# A minibinder against a Leptospiraceae anti-sigma factor antagonist

The starting design was a 74-residue minibinder that laid two helices against an anti-sigma factor antagonist from Leptospiraceae. All structures and binding effects described here were computed rather than measured.

Target sequence: MENFNTEILTEGTTCTIRIQGSISLKNAFALKELIIKKHGEGFTEIILDFSGDAYLDSSGIGAIFNSQKYVTERNGSLKLKNISRDVMTILKIANLDKHLDIIR

Starting design: GDDFDENLTDDEKVFLLFDKGLKKLFEKVMKAEEKDEELAKKLKKKFRKFFEVQNKLFDGEDYKDVLKELLELQ

The two are predicted to dock like this:
Amino acid sequence: MENFNTEILTEGTTCTIRIQGSISLKNAFALKELIIKKHGEGFTEIILDFSGDAYLDSSGIGAIFNSQKYVTERNGSLKLKNISRDVMTILKIANLDKHLDIIR
Amino acid sequence: GDDFDENLTDDEKVFLLFDKGLKKLFEKVMKAEEKDEELAKKLKKKFRKFFEVQNKLFDGEDYKDVLKELLELQ
């Protein structure tokens, strides 16, 4: 169901999901479902960490945006860490860079 | 796997169509930004609209309705 690996680190109510591999059409839904699951487990802050050579396309960005909408509507937060230059360019074109909480 | 073309579900096919269209629009935006500021602005608006319509599939909207919107955007 996925072509990416995750390493999950928790601290208090913060869940950091380090992503390795490619997030594309077939596994973009799996990323959304993982985020929703962790929020439902009580983690109010979720951090997606892309330092592990993660690759995103428009489908992956769509999953992240949709997940952020879900989480923020339910009093949580979703933050993005270590976003690549290419992904940042796509976010700016989509006008999402101002609406997503991007760290570093 | 042999789920290339024949084993894709209909909603996966719709995602693929959007992904291809968004990649082409992204390339056009990048070229236009060097040459024609007004064209780049128009292409960015089209890119955002395509992205918004694709995102409806994550909201659980019927892929047939989403496909209809895609065809109207082209």
């Amino acid at each position: 169901m996925e072509n990416f690996n995750t390493e999950i680190l928790t601290e208090g109510t913060t869940c950091t999901i380090r992503i390795q591999g490619s997030i594309s059409l077939k596994n973009a839904f799996a990323l959304k479902e993982l985020i929703i699951k962790k929020h439902g487990e009580g983690f109010t802050e979720i951090i997606l960490d892309f330092s592990g050579d993660a690759y995103l396309d428009s489908s992956g960005i769509g999953a992240i945006f949709n997940s952020q909408k879900y989480v923020t509507e339910r009093n949580g937060s979703l933050k993005l860490k270590n976003i690549s230059r290419d992904v940042m360019t796509i976010l700016k074109i989509a006008n999402l860079d101002k609406h997503l909480d991007i760290i570093r | 796997g042999d789920d290339f073309d024949e084993n894709l579900t209909d909603d996966e096919k719709v995602f693929l169509l959007f992904d291809k269209g968004l990649k082409k629009l992204f390339e056009k935006v990048m070229k236009a930004e060097e040459k024609d500021e007004e064209l780049a602005k128009k292409l960015k608006k089209k890119f955002r609209k395509f992205f918004e319509v694709q995102n409806k599939l994550f909201d659980g909207e019927d892929y047939k309705d989403v496909l209809k919107e895609l065809l109207e955007l082209q």

Residues below belong to the binder unless labelled as the target's. On helix 1, F15 rested on target L25 and F29, D19 hydrogen-bonded to target S58, and F26 covered target T89, I90 and I93. Helix 2 brought F47, F51 and F58 against largely nonpolar surface, while D59 formed a salt bridge with target K69. Each variant was built on and compared with the working design, the best found so far.

## F26A and F47H

F26A with F47H seemed to hurt predicted binding. The phenylalanines had covered target T89, I90, I93 and A94, and the variant could not be placed reliably. Small alanine and polar histidine may together have offered this greasy patch too little.

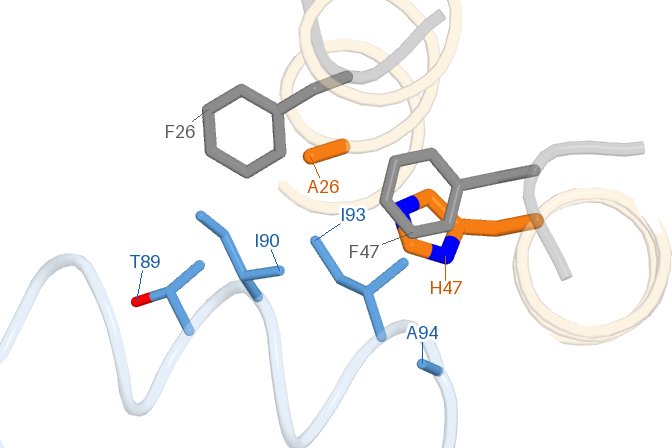
F47H and F26A beside target T89, I90, I93 and A94, with old side chains gray, new ones orange and target residues blue. Throughout, dashed lines are the polar contacts of just the one model drawn; some don't hold up in repeat predictions, and the text doesn't count them.

## L22V and F58V

Engineered into the working design, L22V and F58V loosened modelled binding. L22 had touched target S58, and F58 had spanned target A28, F29, G62, A63 and N66. No dependable pose emerged, but the shorter valines plausibly lacked the reach.

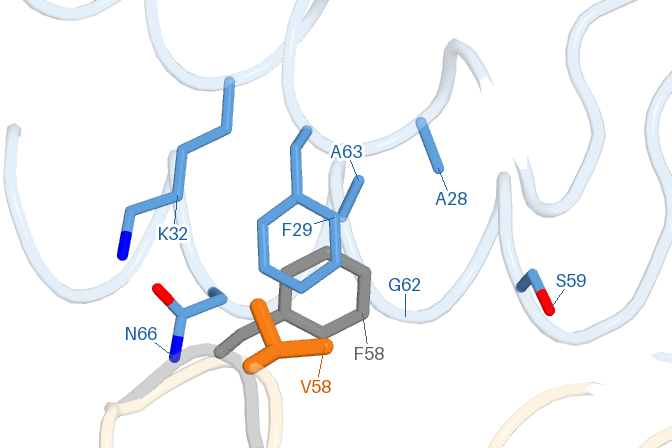
F58V, laid onto the earlier pose, near target F29, G62 and A63.

## F26W and R48V

F26W with R48V amounted to a predicted downgrade. R48 had hydrogen-bonded to the backbone of target I93, which valine's side chain cannot do, and tryptophan may have crowded the same area. The variant's placement was uncertain.

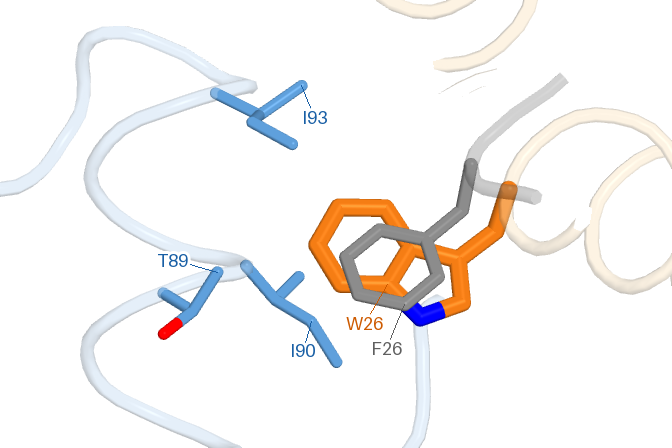
F26W beside target T89, I90 and I93.

## K44V and F58M

With K44V and F58M, binding was expected to be disfavoured. K44 had only grazed target I93, making the lost F58 ring the likelier cause, though there was no reliable structure to confirm it.

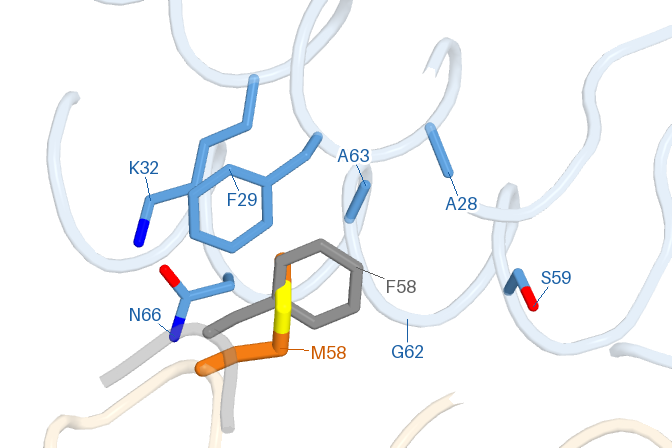
F58M near target A28, F29 and N66.

## E12R and F58V

Next to the working design, the E12R and F58V variant was predicted to bind worse. It reversed a charge near target L25 and again removed the F58 ring. The modelled complex was too uncertain to show new contacts.

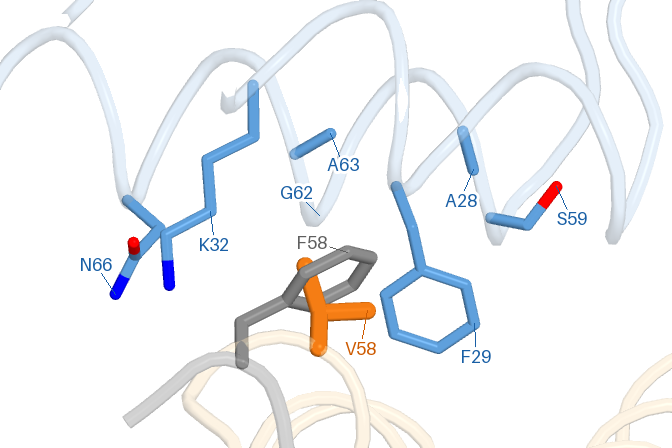
F58V near target F29, K32 and A63.

## L57A and F58Q

L57A with F58Q was predicted to be detrimental. L57 had merely brushed target F29, whereas F58 had lain against it. No clear pose resulted, and polar glutamine was probably a poor substitute for the ring.

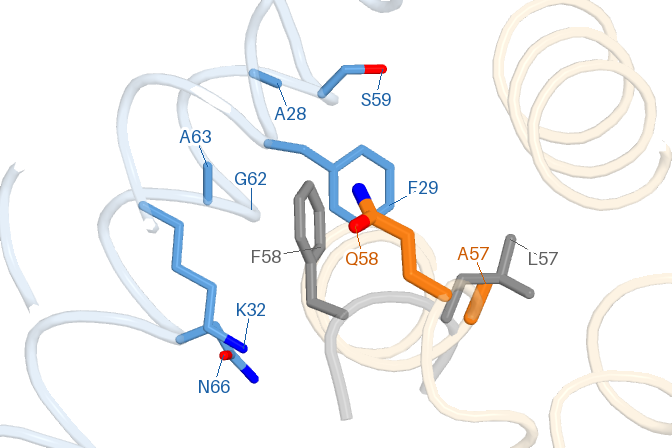
F58Q and L57A, laid onto the earlier pose, near target A28 and F29.

## R48L and L57Q

R48L with L57Q appeared to harm computed binding. Leucine could not reproduce arginine's hydrogen bond to the target I93 backbone. That loss may have mattered, but the second swap and an unresolved pose left the cause open.

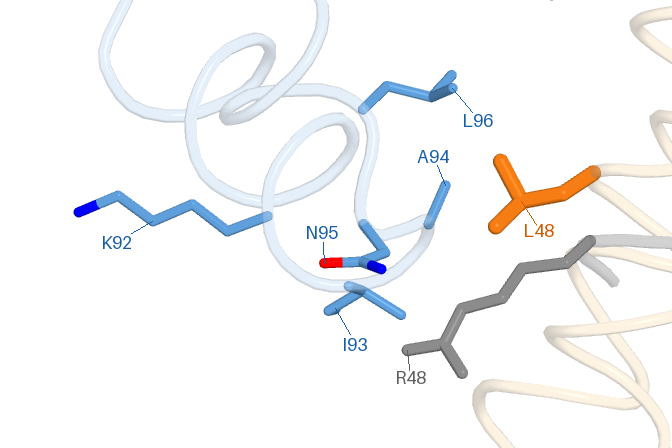
R48L beside target I93, A94 and N95.

## D19Y and L57R

Introducing D19Y and L57R weakened predicted binding. D19 had bonded to target S58 while lying near the like-charged target D57. Tyrosine removed that repulsion but may have been too bulky, and the variant found no convincing placement.

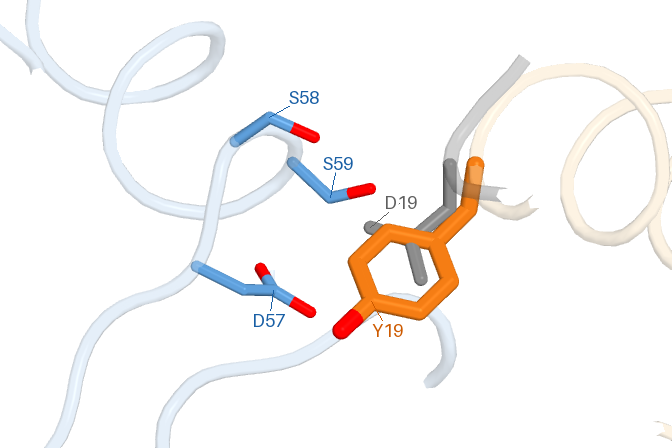
D19Y, laid onto the earlier pose, beside target D57, S58 and S59.

## N55Y and F58V

N55Y with F58V was a modelled downgrade. N55 had hydrogen-bonded to target N66 and the target G62 backbone, both of which F58 also touched. The variant lacked a trustworthy pose, perhaps because adjacent supports changed together. The starting sequence remained the working design.

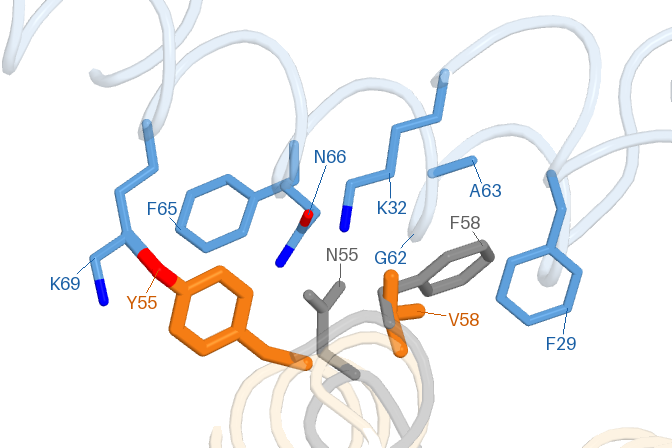
F58V and N55Y near target F29, G62 and N66.

## D19E and F26A

With D19E and F26A, binding was predicted to be strongly favoured, and both swaps entered the working design. E19 kept the hydrogen bond to target S58, added one to its backbone, and lay against target D57 despite their like charges. Glutamate's extra carbon probably supplied the reach.

A26 only skimmed target I90 and I93, but F51 gained contact with target A94 and F58 with target S59. Removing the ring may have let the binder settle differently. Neither swap was tested alone, although F26A was evidently tolerable here, which cast suspicion on its earlier partner, F47H.

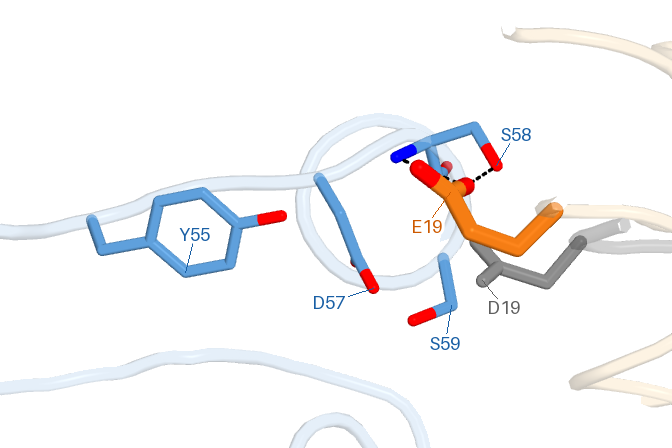
D19E beside target Y55, D57, S58 and S59.

## V29I and M30K

The V29I and M30K variant was predicted to bind about as well as the working design and was not kept. I29 still met target I93, while K30 largely gave up methionine's contact with target T89. Small gains elsewhere, including F47 reaching target I90, may have offset the losses.

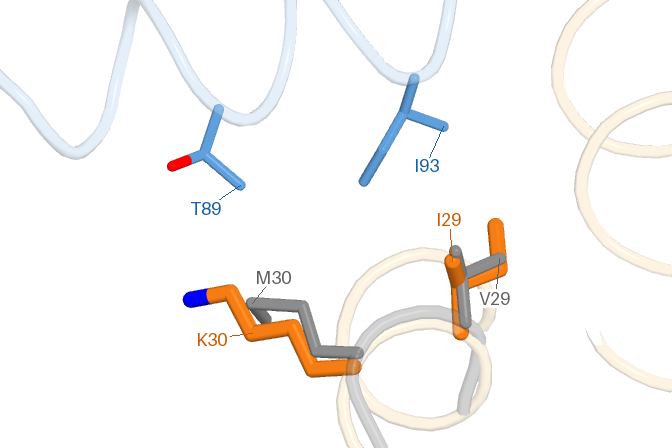
V29I and M30K beside target T89 and I93.

## L16F and F58Y

Applied to this binder, L16F and F58Y were predicted to impair binding. Position 16 stayed at the fringe of target L25. Y58 retained phenylalanine's contacts and added a hydrogen bond to the target S59 backbone, so the contacts did not explain the decline.

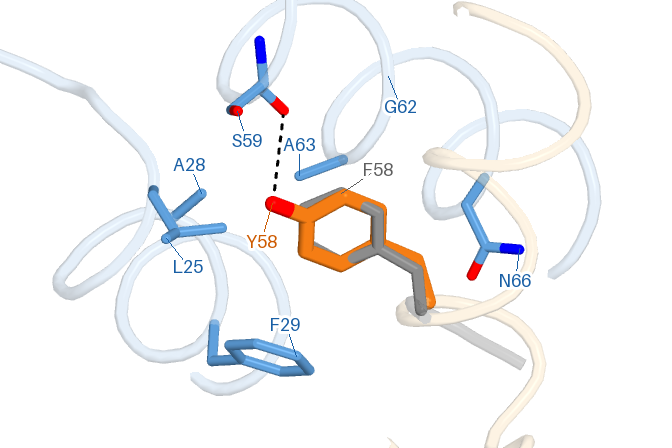
F58Y near target F29, S59 and A63.

## E12Q and F15L

E12Q with F15L seemed to help predicted binding, and both were carried forward. E12 had scarcely reached target K26, whereas Q12 hydrogen-bonded to its backbone and leaned on target L25. L15 preserved phenylalanine's contacts with target L25, F29 and S59.

Nearby, L8 picked up target L25 and K26, and D11 met target F29, although F51 lost target S58 and A94. A neutral amide and a smaller hydrophobe may together have let this end of the binder sit closer.

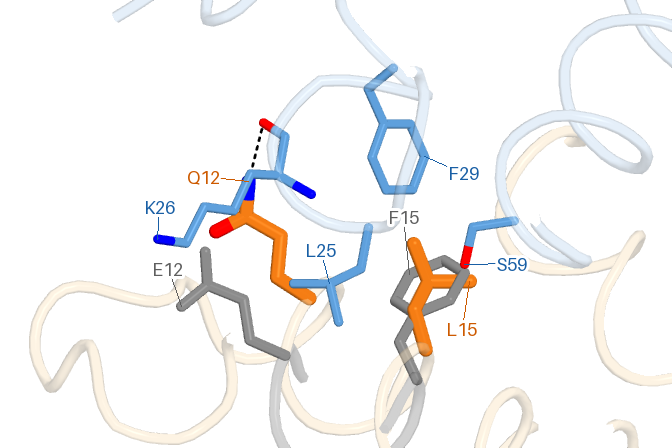
F15L and E12Q beside target L25, K26, F29 and S59.

## N55I and Y63P

Built into the working design, N55I and Y63P loosened computed binding. I55 still touched target F65 but lost asparagine's hydrogen bonds to target G62 and N66. Position 63 made no lasting target contact in either form, though proline may have disturbed helix 3.

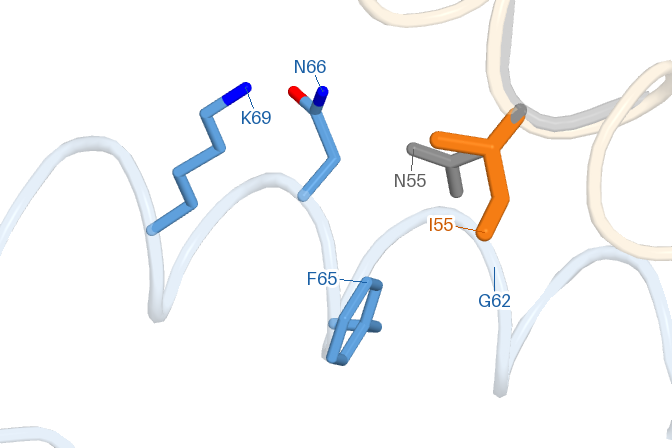
N55I beside target G62, F65 and N66.

## L16M and F58M

L16M with F58M was a large predicted downgrade. M16 stayed on target L25. M58 touched target F29, S59 and A63 but lost target A28, G62 and N66, along with its own backbone's hydrogen bond to target K32. L8 and D11 also lost their contacts, suggesting that the ring had helped seat the wider interface.

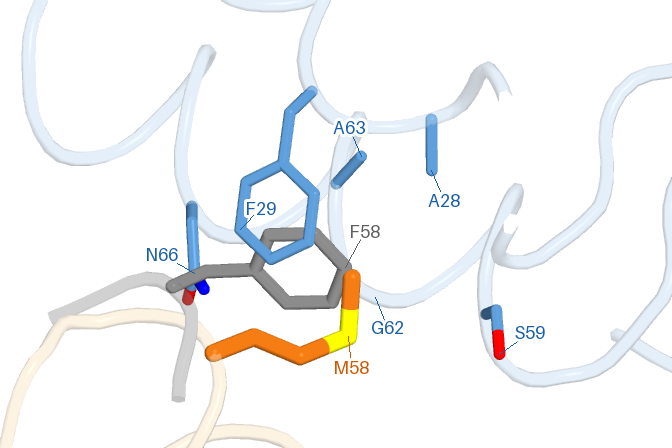
F58M near target A28, F29, G62 and N66.

## L22N and R48N

With L22N and R48N, binding was expected to be strongly disfavoured. N22 added a hydrogen bond to target S58, but Q54 lost one there, and N55 lost its bond to target G62. N48 retained only target A94, probably being too short to reach target N95 or the target I93 backbone.

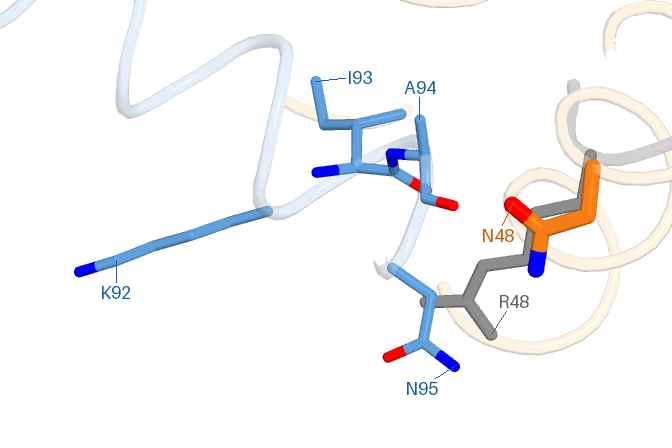
R48N beside target I93, A94 and N95.

## The design with E12Q, F15L, D19E and F26A

The best design carried these four swaps. It had a confidently modelled interface and was predicted to bind far better than the start.

Final design: GDDFDENLTDDQKVLLLFEKGLKKLAEKVMKAEEKDEELAKKLKKKFRKFFEVQNKLFDGEDYKDVLKELLELQ

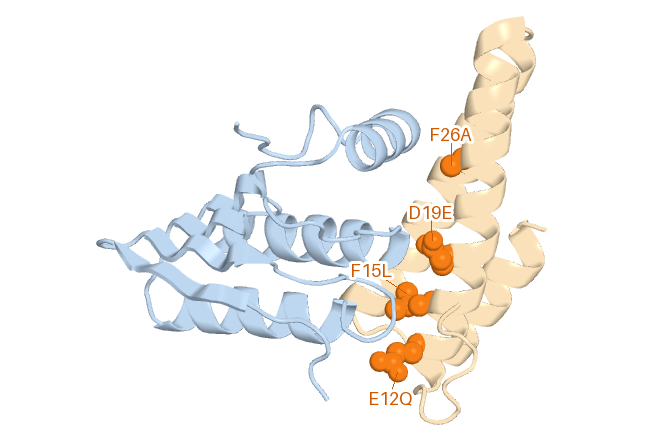
The whole final complex, with the target pale blue, the binder pale orange and the changed side chains as orange spheres.

On helix 2, the predictions favoured phenylalanine at 58, against target F29, G62 and A63. They also favoured asparagine at 55 for bonding to target G62 and N66, and a long arginine at 48 for reaching the target I93 backbone. F47 and F51 supplied nonpolar cover and D59 a salt bridge, though the latter two were never varied.

On helix 1, the preferred pairs were glutamate at 19, bonding to target S58, with a small alanine at 26, and glutamine at 12 with leucine at 15, around target L25. Positions 29 and 30 tolerated the pair tried.

Because all swaps came in pairs, individual preferences remained inferences. The predictions argued against replacing F58, even with tyrosine, shortening R48 or L22, exchanging N55 for a larger hydrophobic residue, or placing histidine at 47 or tyrosine at 19.